Student: How does a small protein grip a site made mostly of beta strands, where greasy valines and leucines sit among charged side chains? That is the problem posed by this acyl-CoA thioesterase from a Rhodospirillaceae bacterium.
The target: MRTRAGTETANRISHEVDVTIQFYDVDPMNIVWHGNYVRFLEQARSELLKKIGFTYHDMNDAGFAFPVVDLRLKFIRPASFGQTVRVRATLIEWENRIRIDYLVYYIKTKENLTKGQTTQLAVDMQTQETQFDCPPVLLERVAAMQ
The starting 70-residue minibinder: NDEYVEFTFEINGRPVIYLVFKSAFPPGATEEEVEERLEELAEEALEFFADPDDGPVKVKRYEIRGPLLV

This is the structural model for those sequences.
Amino acid sequence: MRTRAGTETANRISHEVDVTIQFYDVDPMNIVWHGNYVRFLEQARSELLKKIGFTYHDMNDAGFAFPVVDLRLKFIRPASFGQTVRVRATLIEWENRIRIDYLVYYIKTKENLTKGQTTQLAVDMQTQETQFDCPPVLLERVAAMQ
Amino acid sequence: NDEYVEFTFEINGRPVIYLVFKSAFPPGATEEEVEERLEELAEEALEFFADPDDGPVKVKRYEIRGPLLV
């Protein structure tokens, strides 16, 4: 659900990355192949987590892996070779899981192109058990940024 | 590398993709438990994909692709 700036969504931690569509990203119809959006989302997620101070290194130090357990994509309009798109990743949940919303939009027109969401769960690296709660260090890092 | 279940459905004429990876399910889940959870996830996914600018959500179908997690 989209909301205006200054509501719950406007108070959340986010990060944007720019991706310029390359020839190898498109199909013969000059449309970005849908699978490449997974890679674009990953770029934005990596930078968002770095901004929070909870990279894969920090996860490992805390004793946890955070596998992606689901991925949702809605395709609104296509992107083409030579366009630069902006991927905004927004942290939506962090207490029991890491849930990130993504908006991909064309930088020139601000037109929405693709919406996405990923969910990651904490898995104890020693026991391989999924945890109900995220590690306290994540909650501390998020609180420090709010 | 990770096994997944892919839901494919259409919302207001637009295709959507929803992948649920094997790691979303505890080891030893029965087929019935997996199916029930997948239906819940499919309903939740429709809420995520709803967009007031697109009007009321109309779901055409969904398909399950890939091996079911066991």
């Amino acid at each position: 659900m989209r909301t205006r700036a200054g509501t719950e969504t406007a108070n959340r931690i986010s990060h944007e990355v720019d991706v310029t569509i390359q020839f190898y990203d498109v199909d013969p119809m000059n449309i970005v192949w849908h699978g490449n959006y997974v890679r674009f989302l990953e770029q934005a997620r990596s930078e968002l987590l770095k901004k929070i101070g909870f990279t894969y290194h920090d996860m490992n130090d805390a004793g946890f892996a955070f596998p992606v357990v689901d991925l949702r994509l809605k395709f609104i309009r296509p992107a083409s070779f030579g366009q630069t798109v902006r991927v905004r990743a927004t942290l939506i949940e962090w207490e029991n899981r890491i849930r990130i919303d993504y908006l991909v939009y064309y930088i020139k027109t601000k037109e929405n192109l693709t919406k996405g969401q990923t969910t990651q769960l904490a898995v104890d690296m020693q026991t391989q058990e999924t945890q109900f709660d995220c590690p306290p260090v994540l909650l501390e890092r998020v609180a420090a940024m709010q | 590398n990770d096994e997944y279940v892919e839901f494919t459905f259409e919302i207001n004429g637009r295709p959507v993709i929803y992948l649920v990876f094997k790691s979303a399910f505890p080891p030893g889940a029965t087929e019935e438990e997996v199916e029930e959870r997948l239906e819940e996830l499919a309903e939740e996914a429709l809420e995520f994909f709803a967009d007031p600018d697109d009007g009321p959500v109309k779901v055409k179908r969904y398909e399950i692709r890939g091996p079911l997690l066991v």

Tutor: It has to replace the water around any polar groups it covers with suitable partners. None of these binders has been made or tested, so every structure and binding effect is a prediction. We compare each mutant with the reference, the best design so far. Mutated residues are the binder's, and the residues they touch are the target's.

Student: In the binder's first helix, Phe48 rests against Arg72, Gly116 and Gln117, while Phe49 covers Arg72, Leu73 and Lys74 and hydrogen-bonds to Lys74 through its backbone. What would you anticipate from Phe48Leu/Phe49Asn?

Tutor: A predicted decline, with no reliable bound arrangement. Broad rings can lie along the hydrocarbon stems of arginine and lysine, and these smaller replacements probably cover them poorly. Either could be responsible.

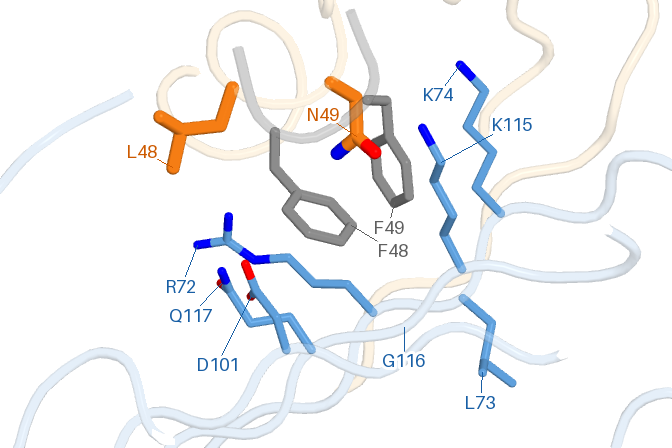
Phe48Leu/Phe49Asn near target Arg72, Lys74 and Gln117, with old side chains gray, new ones orange and target residues blue. These views use one predicted model apiece and draw its polar contacts as dashes; the text goes by what most predictions agree on, which may be fewer bonds.

Student: Tyr18, on the binder's second strand, lies against Asp70, Leu71 and Arg72 and hydrogen-bonds to Asp70. Would Tyr18Arg compromise the hold?

Tutor: Yes, the modelled hold weakens and the placement becomes uncertain. Arginine could pair with Asp70, but it gives up the ring and may be repelled by Arg72.

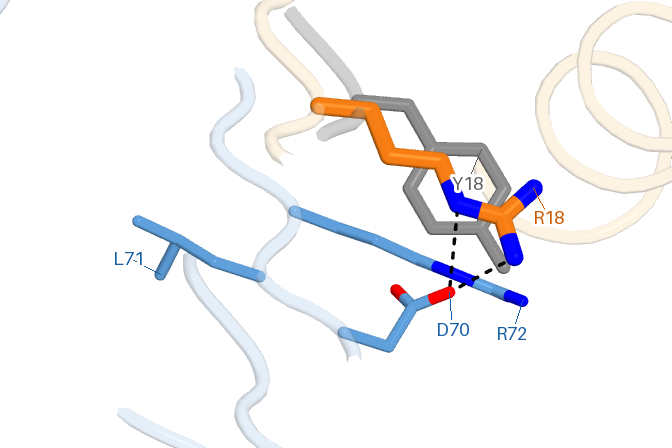
Tyr18Arg beside target Asp70, Leu71 and Arg72.

Student: Further along, Phe21 covers Val68, Val69 and Asp70, pairing backbones with Val69. Is Phe21Leu expected to enhance or reduce affinity?

Tutor: It is expected to reduce it, and no convincing complex emerges. Leucine can form the same backbone bond, so side-chain size or shape probably matters here.

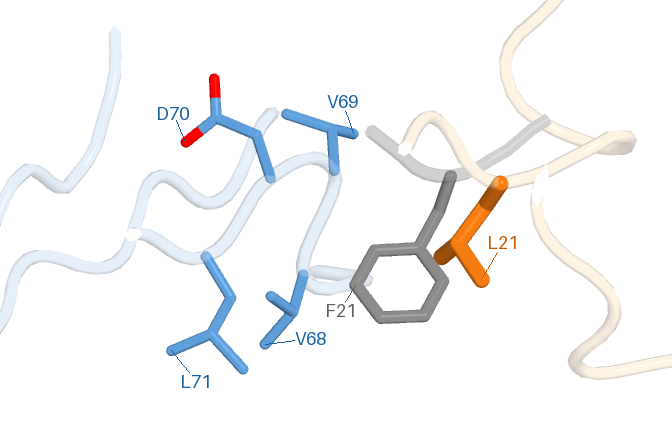
Phe21Leu overlaid on the reference pose near target Val68, Val69 and Asp70.

Student: Arg14 touches Ile76, Leu19 packs and pairs backbones with Leu71, and Phe21 covers those valines. If I introduce Arg14Leu/Leu19Met/Phe21Ser, does binding go down?

Tutor: Yes, predicted binding drops, leaving the pose in doubt. Losing the ring at 21 is a plausible cause, given the leucine result, but the other mutations may contribute.

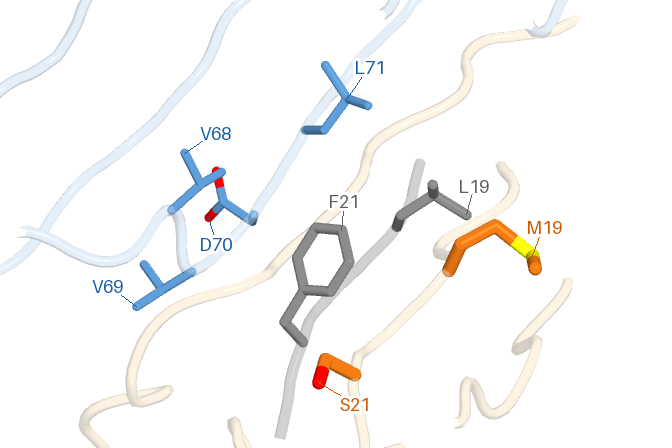
Phe21Ser and Leu19Met overlaid on the reference pose near target Val68, Val69 and Leu71.

Student: Ile17 pairs backbones with Leu73 and touches Phe75, and Phe49 spans Arg72 to Lys74. Is Ile17His/Phe49Trp a weaker or stronger partner?

Tutor: Weaker, the model suggests, with no trustworthy placement. Histidine brings polarity to a greasy contact, and tryptophan may be too bulky; their effects can't be separated.

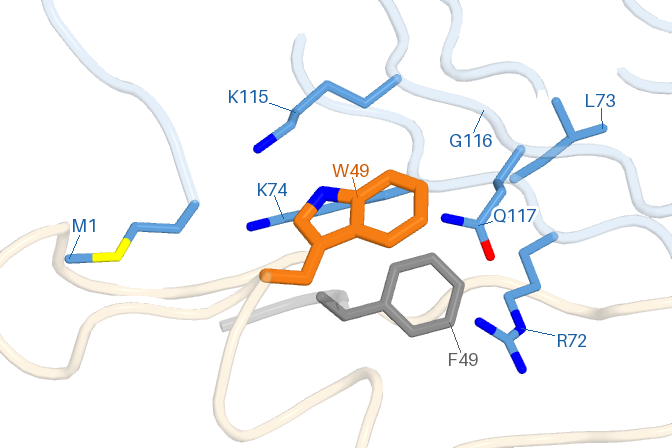
Phe49Trp overlaid on the reference pose near target Arg72, Leu73 and Lys74.

Student: Pro15, also on the second strand, only grazes Lys74 and Phe75. True or false: with Pro15Leu, the binder no longer binds as well as the reference.

Tutor: False; it is predicted to bind about as well. Leu15 meets His34 and Phe75 and forms a backbone bond with Phe75, but the binder's Glu44 loses its salt bridge to Arg72. These may cancel out. The starting design remains the reference.

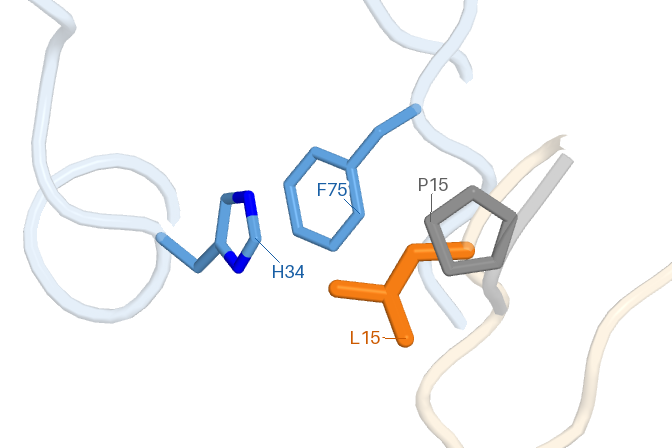
Pro15Leu beside target His34 and Phe75.

Student: Tyr18 has its hydrogen bond to Asp70, and Ala24, in a loop, touches Val69. What would you anticipate from Tyr18Phe/Ala24Ser?

Tutor: A decline in computed binding, without a dependable pose. The first mutation removes a hydroxyl from beside a charge and the second adds one beside a valine. Either could be costly.

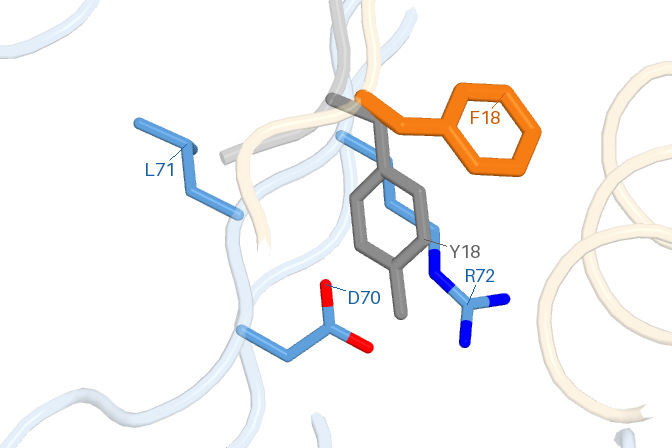
Tyr18Phe beside target Asp70, Leu71 and Arg72.

Student: Ala42, in the first helix, has no steady target contact, while Phe48 sits against Arg72, Gly116 and Gln117. Would Ala42Leu/Phe48Tyr compromise the hold?

Tutor: Unlikely; the predicted hold tightens, and this becomes the reference. Tyr48 still touches Arg72 and Gln117 and now hydrogen-bonds to the Gly116 backbone, while the binder's Ile17 reaches His34. A ring with a polar tip plausibly suits this polar patch. Leu42 makes no steady contact but could help indirectly.

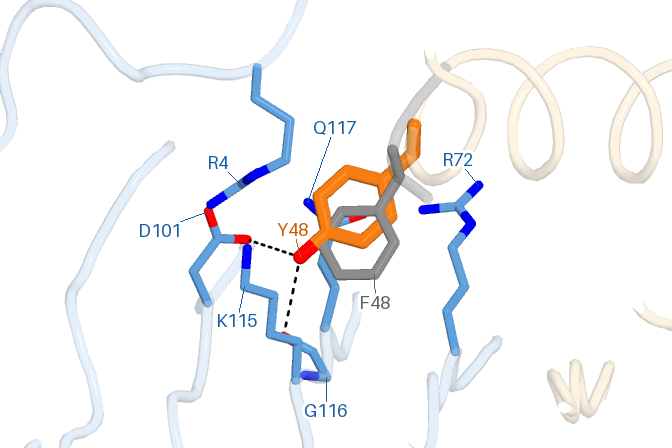
Phe48Tyr near target Arg72, Asp101, Gly116 and Gln117.

Student: In this reference, Pro15 touches His34 and Phe75 and has a backbone bond to Phe75. Is Pro15Leu expected to enhance or reduce affinity here?

Tutor: It is expected to enhance it, so Leu15 is carried forward. It keeps the packing and backbone bond with Phe75 but adds no contact, so the interface doesn't explain the gain. Leucine may fit a strand better, having the backbone NH that proline lacks. Since the same mutation made little difference earlier, its value evidently depends on the surrounding design.

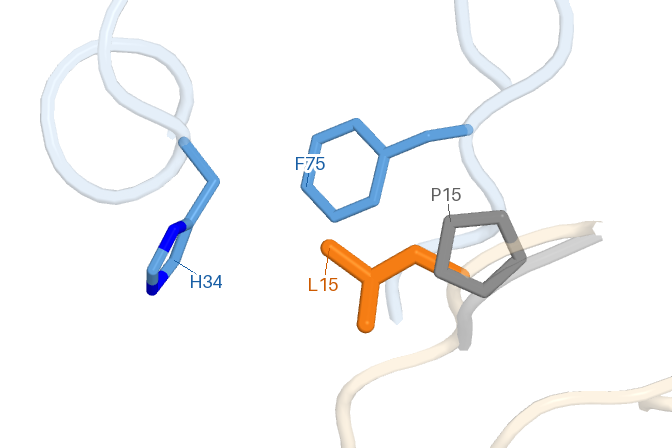
Pro15Leu in the Tyr48-containing binder, beside target His34 and Phe75.

Student: Leu19 packs against Leu71 and pairs with its backbone. If I introduce Leu19Arg, does binding go down?

Tutor: Yes, predicted binding drops sharply, and no credible pose remains. The charge would sit near the target's Trp33, Val38 and Leu71, largely nonpolar surroundings that probably can't replace its water.

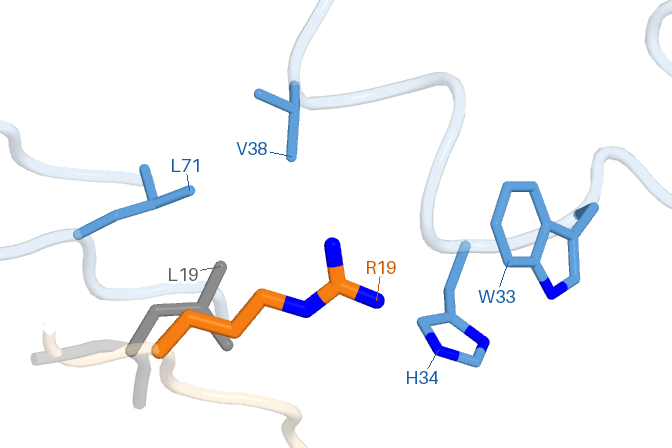
Leu19Arg overlaid on the reference pose near target Trp33, His34, Val38 and Leu71.

Student: Arg14 now sits near the like charge of Lys74. Ile11, in the first strand, and Val57, in a loop, have no steady target contacts. Is Ile11Leu/Arg14Lys/Val57Pro a weaker or stronger partner?

Tutor: Much stronger in the prediction, making it the new reference. Lys14 lies against Lys74 and Ile76 and hydrogen-bonds to the Ile76 backbone. The binder's Tyr48 gains packing with Asp101 and Lys115, plus a hydrogen bond to Asp101. Meanwhile its Ile17 leaves His34, Tyr18 loses the bond to Asp70, and Phe21 slips off Asp70.

Lysine is still positive, so this isn't simple charge relief. Leu11 and Pro57 stay clear of the target but might adjust the binder's fold, and no mutation can be credited alone.

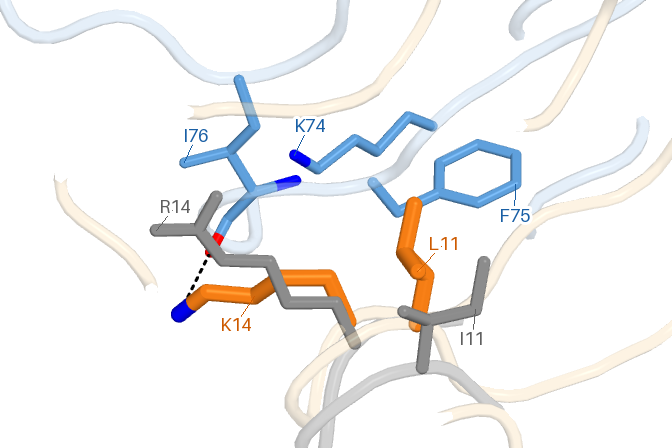
Arg14Lys and Ile11Leu, with target Lys74, Phe75 and Ile76.

Student: Tyr48 now touches Arg72, Asp101, Lys115 and Gln117, with hydrogen bonds to Asp101, Lys115 and Gly116. True or false: with Tyr48Lys, the binder no longer binds as well as the reference.

Tutor: True; it is predicted to bind far less well, and its position becomes unreliable. Lysine might pair with Asp101, but it loses the ring and hydroxyl and brings positive charge toward Arg72 and Lys115.

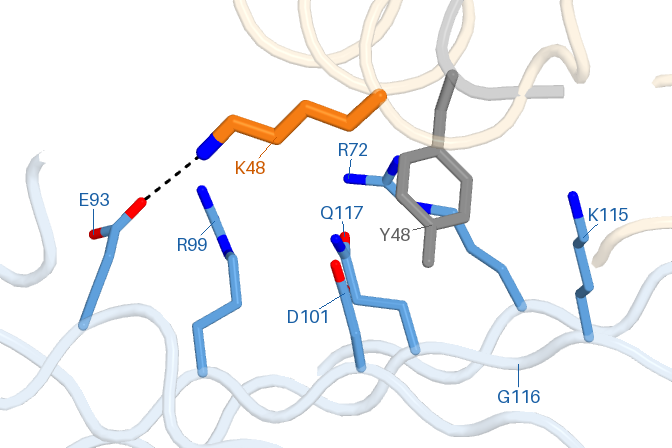
Tyr48Lys near target Arg72, Asp101 and Lys115.

Student: Phe21 covers Val68 and Val69, with its backbone bond to Val69. Phe49 touches Lys115 as well as Arg72 to Lys74. What would you anticipate from Phe21Pro/Phe49Met?

Tutor: A steep predicted decline, with no well-defined complex. Proline cannot donate a backbone hydrogen bond, which could disrupt the strand pairing, and methionine replaces a flat ring with a flexible chain. Both may hurt.

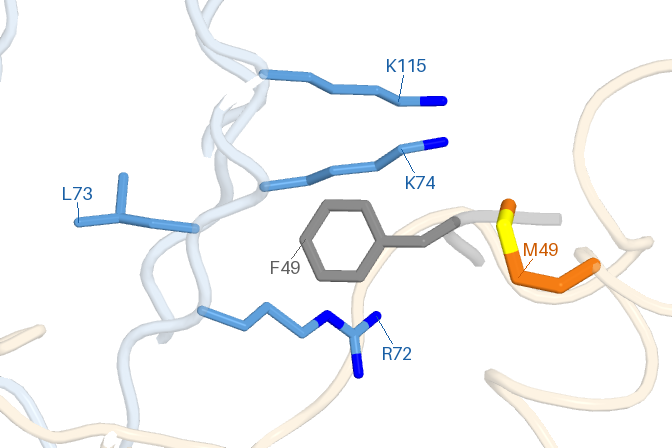
Phe49Met overlaid on the reference pose near target Arg72, Leu73, Lys74 and Lys115.

Student: Lys14 holds Lys74 and Ile76, Phe21 covers the valines, and Tyr48 bonds to Asp101 and Gly116. Would Lys14Arg/Phe21Tyr/Tyr48Phe compromise the hold?

Tutor: Yes, the modelled hold loosens. Arg14 keeps lysine's contacts, Tyr21 keeps phenylalanine's and adds Asp70, and the binder's Tyr18 and Ala45 gain interactions with Arg72. Phe48, however, leaves Arg72 and loses the bonds to Asp101 and Gly116. That makes the missing hydroxyl the leading suspect, though it isn't isolated.

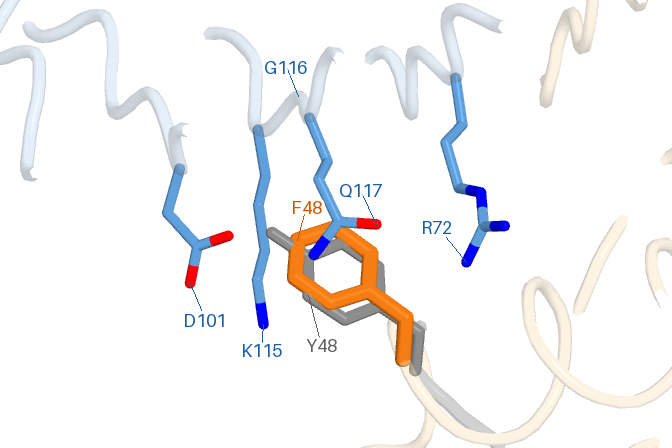
Tyr48Phe near target Asp101, Lys115, Gly116 and Gln117.

Student: Leu15 currently touches His34 and Phe75, and Ile17 touches Phe75; their backbones pair with Phe75 and Leu73, respectively. Is Leu15Phe/Ile17Ser expected to enhance or reduce affinity?

Tutor: It is expected to reduce it greatly. Both residues keep their backbone bonds and touch Phe75, but Phe15 misses His34. The binder's Lys14 loses its bond to Ile76 and Tyr48 its packing on Lys115, although Tyr18 regains Asp70's hydrogen bond and Ala45 meets Arg72. Serine may bury too little greasy surface, or the new ring may shift the strand.

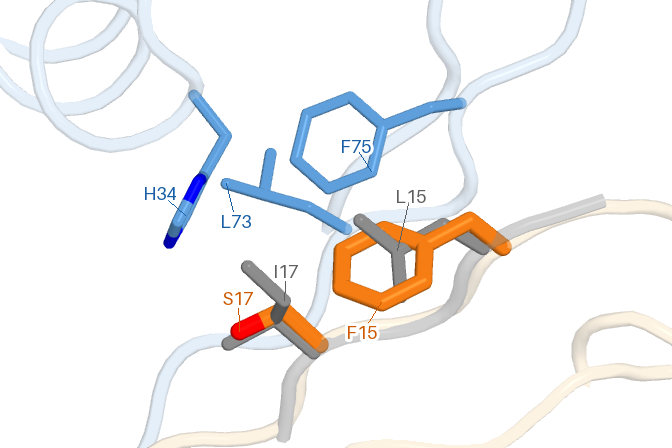
Leu15Phe/Ile17Ser near target His34, Leu73 and Phe75.

Student: Staying with Leu15, against His34 and Phe75: if I introduce Leu15Ile, does binding go down?

Tutor: Yes, computed binding drops. Ile15 makes the same contacts, backbone bond included, so they don't explain it. Branching closer to the backbone may simply fit less well.

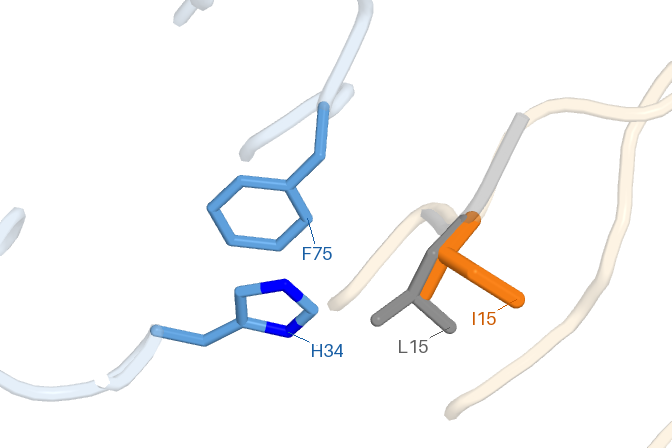
Leu15Ile beside target His34 and Phe75.

Student: Val16 touches Lys74, Lys14 bonds to the Ile76 backbone, and Tyr48 has its network around Asp101. Is Lys14Arg/Val16Ile/Tyr48Phe a weaker or stronger partner?

Tutor: Far weaker, by prediction. Ile16 still touches Lys74, but Arg14 lacks the Ile76 bond, Phe48 retains only Gln117, and the binder's Phe49 leaves Lys115. Its Tyr18 and Phe21 pick up interactions with Asp70, and Ser23 meets Pro67. The helix seems less well anchored, again consistent with a role for the hydroxyl, though the other mutations may share the blame.

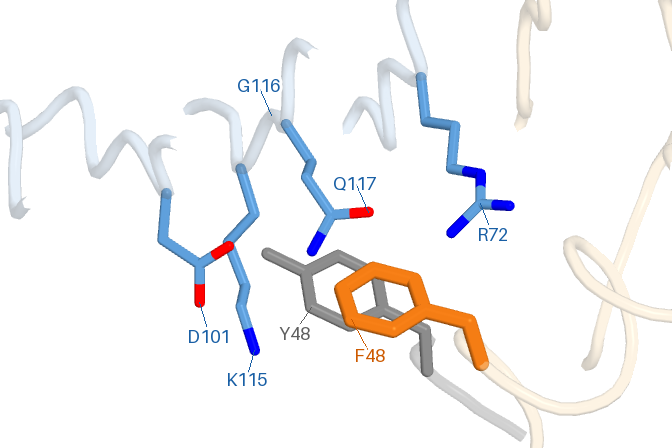
Tyr48Phe near target Arg72, Asp101 and Gln117.

Student: Leu41, in the first helix, just brushes Arg72. True or false: with Leu41Phe, the binder no longer binds as well as the reference.

Tutor: True; it is predicted to bind less well. Phe41 has no steady target contact, so the interface offers little explanation. The ring might disturb the binder's own packing.

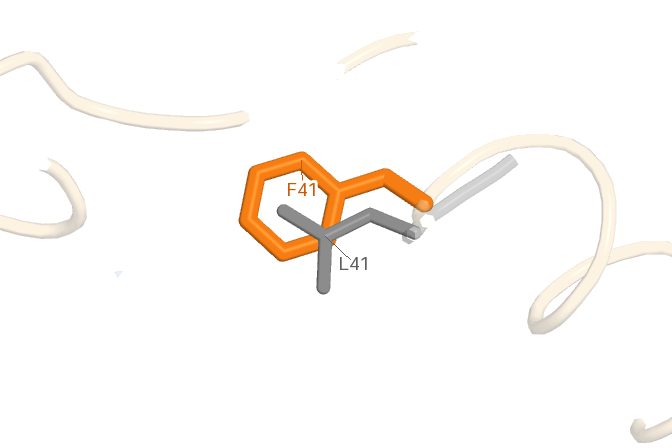
Leu41Phe, with no target residue close enough to be drawn.

Student: Which design comes out best overall?

Tutor: The one carrying Ile11Leu/Arg14Lys/Pro15Leu/Ala42Leu/Phe48Tyr/Val57Pro. It is predicted to bind far better than the start, with a confidently modelled interface.
Its sequence: NDEYVEFTFELNGKLVIYLVFKSAFPPGATEEEVEERLEELLEEALEYFADPDDGPPKVKRYEIRGPLLV

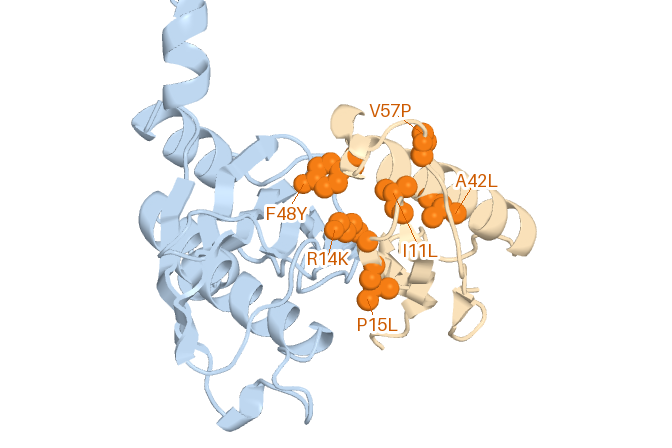
The final complex, with the target pale blue, the binder pale orange and side chains that differ from the start as orange spheres.

Student: So what does this target want from a binder?

Tutor: The predictions favor a strand that pairs with the target's backbone, binder positions 15, 17, 19 and 21 meeting Phe75, Leu73, Leu71 and Val69. Its side chains matter too: leucine at 15 and 19, isoleucine at 17, and an aromatic ring at 21 over the target's valines. Tyr18 lies across the target's Asp70 and Arg72, while Lys14 and Val16 flank its Lys74.

From the helix, they favor Phe49 over the target's Arg72 to Lys74, and Tyr48, whose ring packs among long polar side chains while its hydroxyl can reach the target's Asp101 and Gly116. The preferences at 14, 17 and 49 are less certain, since those positions change only alongside others, and Val16's role is likewise not isolated.

They disfavor positive charge at binder positions 18, 19 and 48, giving up the interface rings, and probably proline within the pairing strand. Even mild swaps such as Leu15Ile or Leu41Phe lower predicted binding, so matching the chemistry is not enough without matching the shape.